How do you grip a protein surface where charged and greasy side chains sit side by side? Covering a nonpolar patch can pay well, but covering a charge strips away its water, and it then needs a partner. That is the problem posed by our target, a Bet v I/major latex protein domain-containing protein from Caryophyllales.

Here is the target: MAQVRKAEGQVQLKTHADKFFNVWTRNTNLVHELCPDKFAKVELHEGSSWHSVGAVKTWHYMAYGKKEFVKTKVAEINEKNRSVCYDYLDGQILRNYYSDFKSKIEFIANGEGCFVKWSFEYEKKTEDAPNADIYIDFLLGVAKDMDAHLCSA

And here is the starting minibinder, 71 residues long: NLITAEDVRREHAEFARLKKAAFREKFRLQKIADRDPKAAKRVKEIEAYSRRLNKDFDAFWDRVDEQEAAQ

The predicted pose of the binder on its target:
């Protein structure tokens, strides 16, 4: 019986939760422009829009010295809770490690700043596949880089 | 003739360095571009340069993909 695994992490940031959520959901190119050391290329698939539920994108990235990609679909955007859910359709992590993978980002109010929380739900193809926590740390690094820019604006 | 993993890391690091520098300069100039035509012109030049960086690095990235698929 396949076992669903969970991973999560969060980081305290200085950008207001509403502002960060709006930038994340409405200005996708900013992630690529601010974090080219992590996200080298982002492609919107034909018939998709950049900013809606159902959008399909391929994210090409360098993580821990490796050239990889993931193909994601926006499964849900929750304006009230400031969250976005992604289904994973393809990528090296799916080909090599995981038979199913979903992620969620949340922008949690904290006074004039926020917490950014990433969470994953996934299944390993084999027990020796790595835990996905290193990808949580990668994505929290993206959030930190974006926060640094948004605070200097 | 083969692109190594170290080649990919080196080319990506240089791309990222140039992109970050271009973005920082563009962002600084954008603050005054609505009242300074020279700054506005420079912003457009940086944007064109950034698009060229993307095009060149995308071509490199695609060559790596093609090599990996052929192996």
């Amino acid at each position: 019986m396949a076992q669903v695994r969970k991973a999560e992490g969060q980081v305290q940031l200085k950008t207001h939760a509403d502002k960060f959520f709006n930038v994340w959901t409405r200005n996708t190119n900013l992630v690529h422009e601010l974090c080219p050391d992590k996200f080298a290329k982002v492609e919107l698939h034909e018939g998709s829009s950049w900013h809606s539920v159902g959008a399909v994108k391929t994210w090409h990235y360098m993580a821990y010295g490796k050239k990889e990609f993931v193909k994601t679909k926006v499964a849900e955007i929750n304006e009230k809770n400031r969250s976005v859910c992604y289904d994973y359709l393809d990528g090296q992590i799916l080909r090599n490690y995981y038979s199913d993978f979903k992620s969620k980002i949340e922008f949690i109010a904290n006074g004039e700043g926020c917490f950014v929380k990433w969470s994953f739900e996934y299944e390993k193809k084999t027990e020796d596949a790595p835990n996905a926590d290193i990808y949580i740390d990668f994505l929290l690094g993206v959030a930190k880089d974006m926060d640094a820019h948004l605070c200097s604006a | 003739n083969l692109i190594t993993a170290e080649d990919v890391r080196r080319e990506h690091a240089e791309f990222a360095r140039l992109k970050k520098a271009a973005f920082r300069e563009k962002f600084r100039l954008q603050k005054i571009a609505d009242r300074d035509p020279k700054a506005a012109k420079r912003v457009k030049e940086i944007e064109a340069y950034s698009r060229r960086l993307n095009k060149d690095f995308d071509a490199f990235w695609d060559r790596v993909d093609e090599q990996e698929a052929a192996q």

The structures we discuss are computed, and every change in binding is a prediction rather than a measurement.

Two binder helices face the site. The first runs past the target's helical stretch from L30 to L34 and the loop carrying P36 and D37. The second meets target strands bearing A40, K41, H60, M62 and K67. Each variant is built on the running best and compared with it.

We begin with W to E at position 61. Adding this edit should make predicted binding much weaker. The binder's tryptophan rests against target A40, H60, M62 and K67 and hydrogen-bonds to H60. With glutamate, no reliable complex is predicted, presumably because a small charged group cannot replace that broad ring.

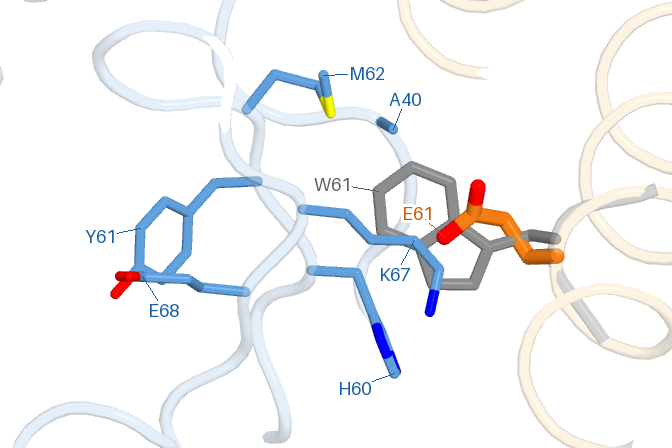
W to E at position 61, laid onto the earlier pose near target A40, H60, M62 and K67, with the old side chain gray, the new one orange and target residues blue. Each close-up shows one of several predicted models, with close polar atoms joined by dashes; the discussion ignores those that don't recur across predictions.

If the binder is given D to S at position 58, it is predicted to bind the target better. The aspartate merely lies against target K41, whereas serine hydrogen-bonds to it. A well-placed hydroxyl may be worth more here than a charge that forms no salt bridge. Binder F15 also picks up target P36, though binder F23 loses target L30 and E33. This becomes the running best.

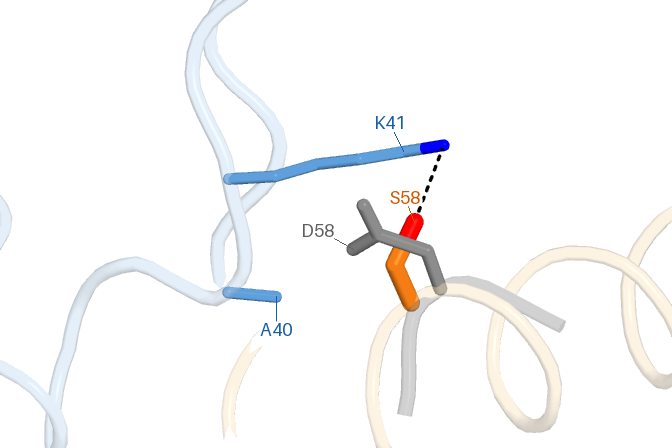
D to S at position 58, with target A40 and K41.

With F to V at position 15 and K to M at position 20, computed affinity falls sharply. Valine loses the phenylalanine's contact with target P36. Methionine touches target P36 and H149 but gives up the lysine's salt bridge to target D37. Either loss could matter, and we keep neither edit.

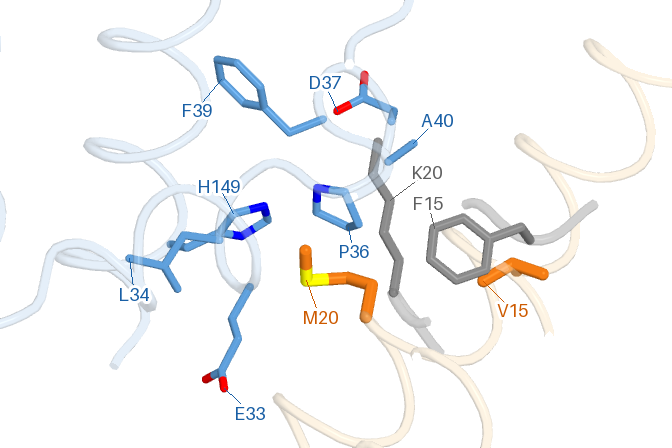
F to V at position 15 and K to M at position 20, with target P36, D37 and H149.

Should we adopt A to H at position 16 and F to M at position 27, we expect the target to be held far more weakly. The alanine sits against target P36 and D37, and the phenylalanine against target S152 and A153. The variant has no dependable pose. Histidine may crowd the loop, but we cannot separate the two edits.

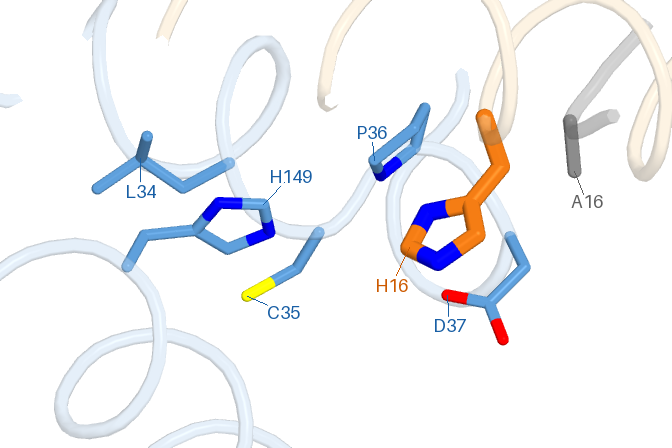
A to H at position 16, with target P36 and D37.

Next, pairing F to W at position 27 with W to E at position 61 is expected to make binding much weaker. The ring against target S152 and A153 grows, the ring across the target's strands disappears, and the pose becomes uncertain. E61 does that by itself, so we learn little about W27.

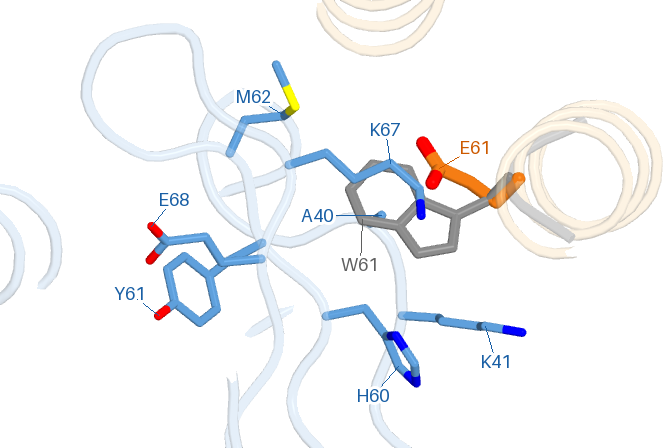
W to E at position 61, laid onto the earlier pose near target A40, H60, M62 and K67.

Give the binder H to Y at position 12, and it is predicted to bind worse. Histidine hydrogen-bonds to the target backbone at P36 and D37. Tyrosine bonds to the backbone at P36, K38, F39 and A40, and still touches target M62. A wider reach need not mean a better fit; perhaps the shorter ring suits this loop's geometry. H12 stays.

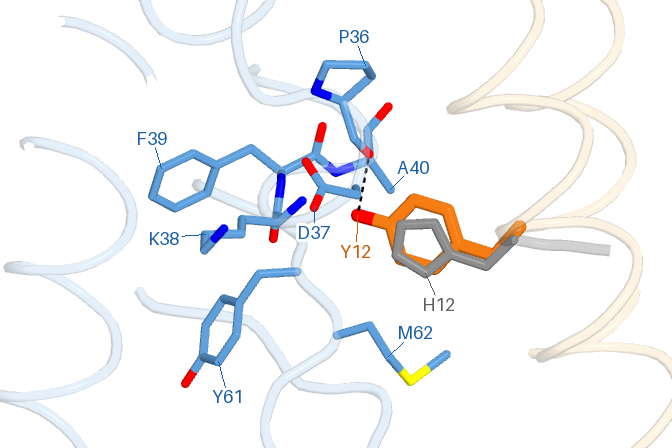
H to Y at position 12, with target P36 through A40 and M62.

In the event of A to K at position 16 and N to L at position 54, affinity is expected to drop steeply. A long side chain replaces the methyl against target P36 and D37, while leucine cannot make the asparagine's hydrogen bond to target E33. No convincing pose emerges, and either edit could be responsible.

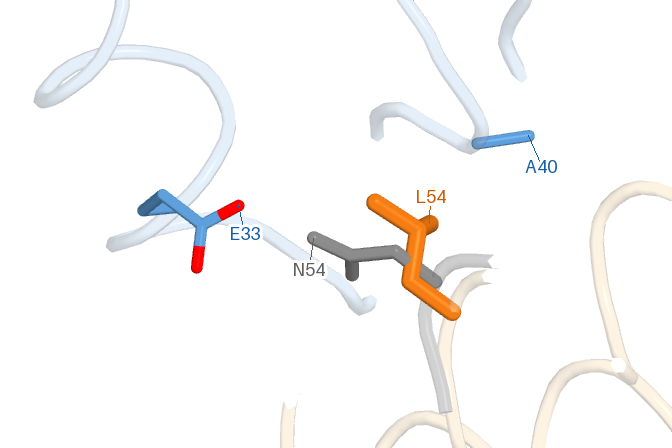
N to L at position 54, laid onto the earlier pose near target E33 and A40.

Should the binder take F to M at position 23 and E to F at position 68, the prediction is a weaker hold. F23 lies against target L34 and H149, whereas methionine only brushes target E33. At binder position 68, a faint contact with target K67 gives way to no lasting contact. The missing ring at 23 is a plausible cause, though unproven.

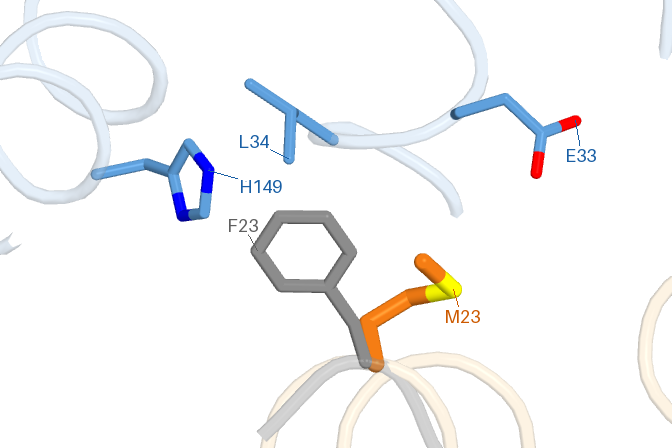
F to M at position 23, with target E33, L34 and H149.

Adding E to R at position 68 is predicted to weaken binding greatly. The binder's glutamate only grazes target K67, yet with arginine the pose cannot be trusted. Repulsion between two positive charges may contribute, but so light a contact hardly explains so large an effect.

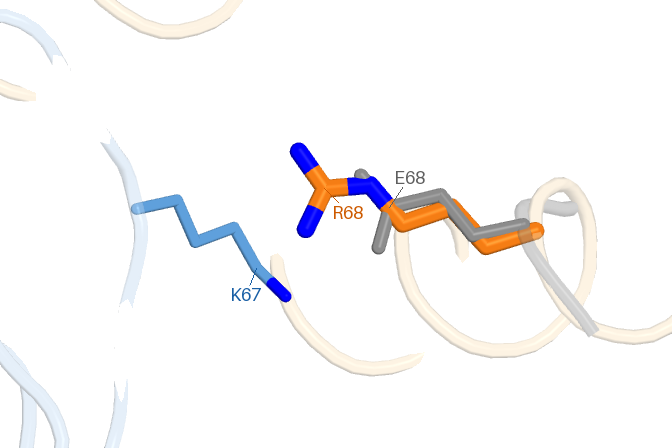
E to R at position 68, laid onto the earlier pose near target K67.

If the binder gets V to M at position 64, it is expected to bind the target worse. Both side chains lean on target K67, so the contacts do not explain the difference. Methionine may pay for its flexibility without finding a new partner. We keep valine.

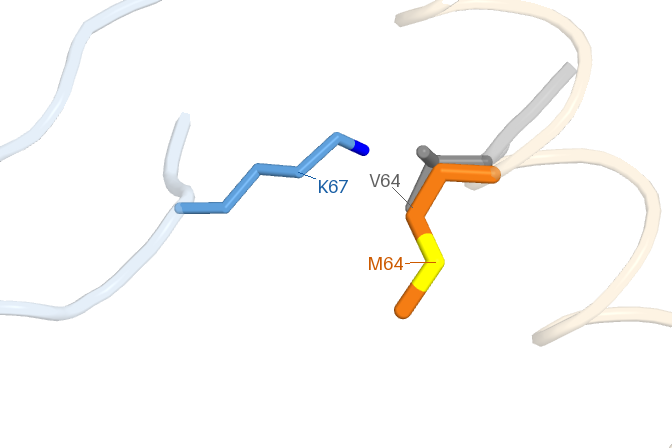
V to M at position 64, with target K67.

With K to E at position 19, predicted affinity stays about where it is. Lysine forms a salt bridge with target E33 and touches target P36; glutamate keeps only the proline contact. Since even reversing the charge is tolerated, the bridge seems to be worth little, or small gains elsewhere offset its loss. The running best is unchanged.

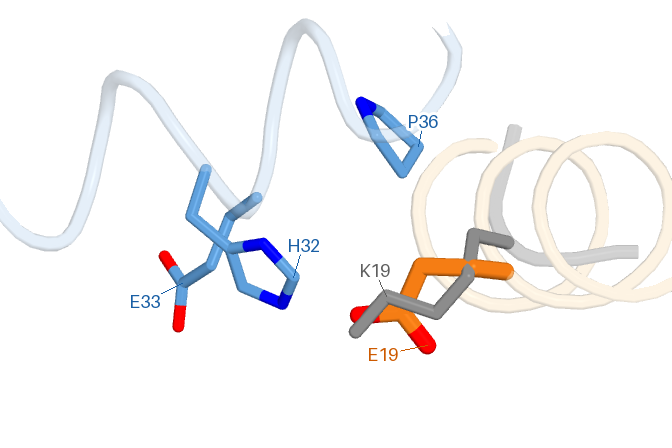
K to E at position 19, with target H32, E33 and P36.

Should V to E at position 8 and R to H at position 9 be adopted, the modelled grip will be far weaker. Valine's nonpolar contact with target M62 gives way to a glutamate that just skims target K67. Histidine loses the arginine's contact with target G65. This end of the helix appears to lose its footing, though we cannot divide the blame.

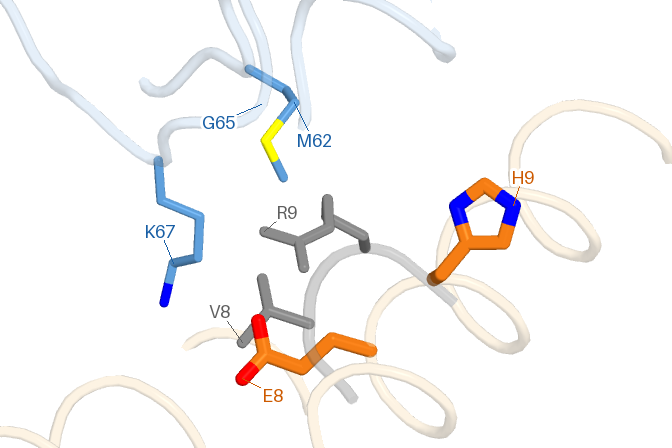
V to E at position 8 and R to H at position 9, with target M62, G65 and K67.

Adding K to F at position 19 and D to T at position 65 is expected to make binding tighter. Phenylalanine gives up the salt bridge and spreads across target H32, E33 and P36, where histidine and proline offer good surfaces for an aromatic ring. Threonine swaps a salt bridge to target K67 for a hydrogen bond. Nearby, binder F15 shifts from target P36 to H32, and binder F23 regains target L30 and E33. The pair shares the credit and enters the running best.

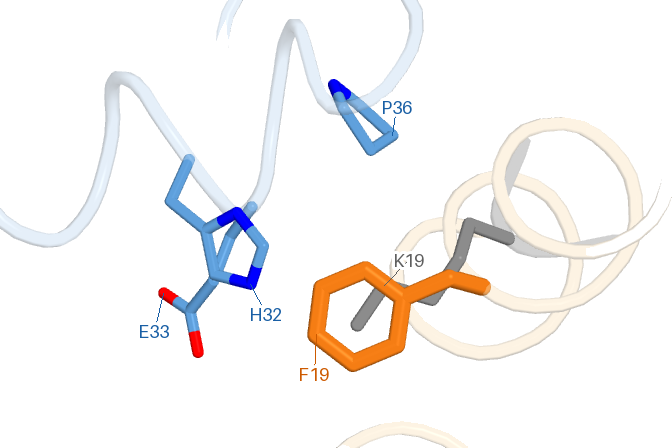
K to F at position 19, with target H32, E33 and P36.

If the binder is given F to S at position 15 and F to L at position 57, it is predicted to bind far worse. These rings cover target H32 and A40 respectively, and without them no credible pose is found. Lost nonpolar surface is a reasonable guess, but we cannot say which ring matters more.

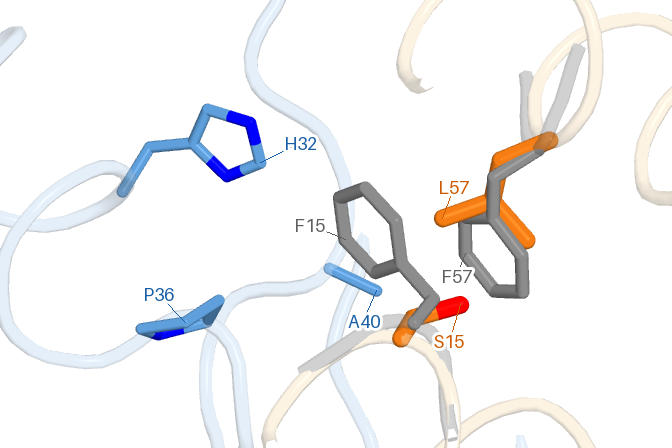
F to S at position 15 and F to L at position 57, laid onto the earlier pose near target H32, P36 and A40.

In the event of A to L at position 16 and F to Y at position 19, computed affinity plunges. Leucine adds bulk against target P36 and D37, tyrosine adds a hydroxyl to the ring over target H32 and E33, and the pose is again in doubt. Histidine, lysine and leucine at 16 all accompany this result, which suggests a lack of room, although each comes with another edit.

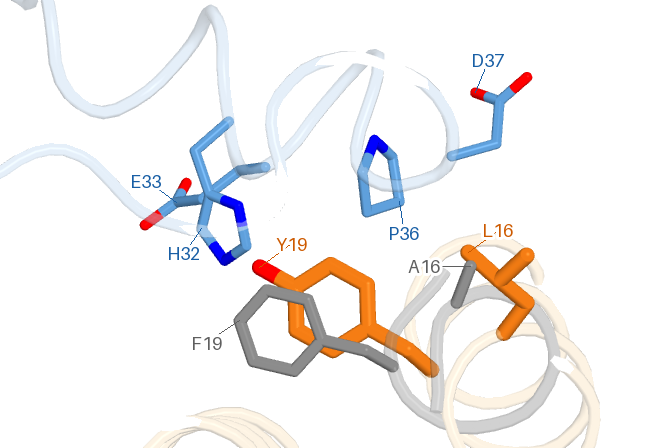
A to L at position 16 and F to Y at position 19, with target H32, E33, P36 and D37.

Should we adopt F to S at position 19, we expect the target to be held more weakly. Serine still touches target P36 but no longer reaches H32 or E33. This edit stands alone, so it is direct evidence for preferring phenylalanine to serine, probably for the surface it covers.

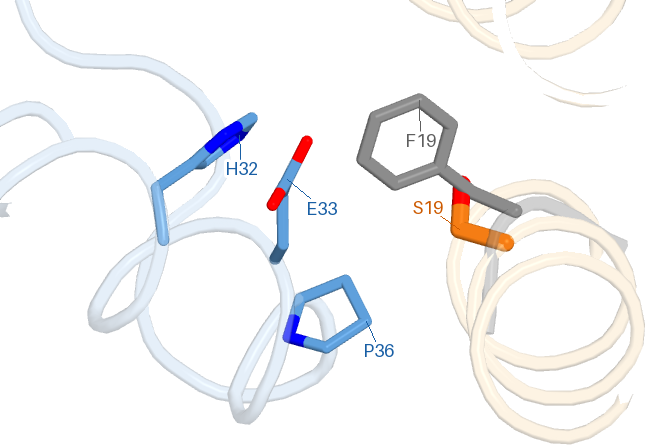
F to S at position 19, with target H32, E33 and P36.

Combining F to K at position 19 with S to Q at position 58 should make predicted binding weaker. Lysine restores the salt bridge to target E33 but leaves target H32. Glutamine hydrogen-bonds to the backbone of target A40 instead of to K41. The restored bridge apparently does not make up for the combined changes, and both edits are dropped.

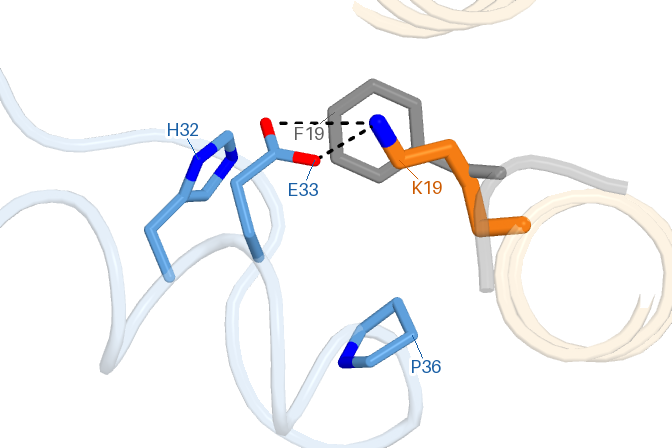
F to K at position 19, with target H32, E33 and P36.

So the best design carries D to S at position 58, K to F at position 19 and D to T at position 65. It is predicted to bind far better than the start, with a confidently modelled interface.

Its sequence is: NLITAEDVRREHAEFARLFKAAFREKFRLQKIADRDPKAAKRVKEIEAYSRRLNKDFSAFWDRVTEQEAAQ

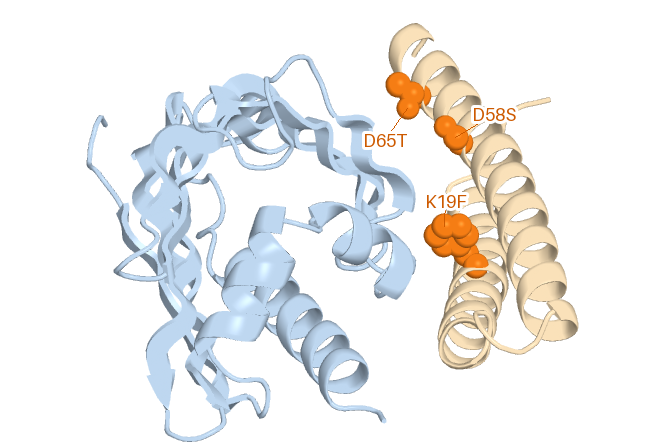
The whole final complex, with the target pale blue, the binder pale orange and the side chains that differ from the start as orange spheres.

What does this target want? The predictions favor aromatic cover. Binder W61 spans the target's strands from A40 to K67, and binder F19 lies over target H32, E33 and P36. Binder F15, F23 and F57 extend that cover, though they are only ever changed alongside other edits.

At the target's P36 and D37 loop, the predictions favor histidine over tyrosine at binder position 12, probably a small residue at 16, and, tentatively, a lysine at 20 to pair with D37. Beside target K41 they favor serine at binder position 58. Beside target K67 they favor a compact valine at 64, with threonine at 65 as part of a successful pair and glutamate at 68.

They argue against glutamate at binder position 61, arginine at 68, bulk at 16 and changing V8 and R9 together to glutamate and histidine. And they suggest that a charge on this target need not always be met with its opposite: a ring or a small hydroxyl in the right place can serve well.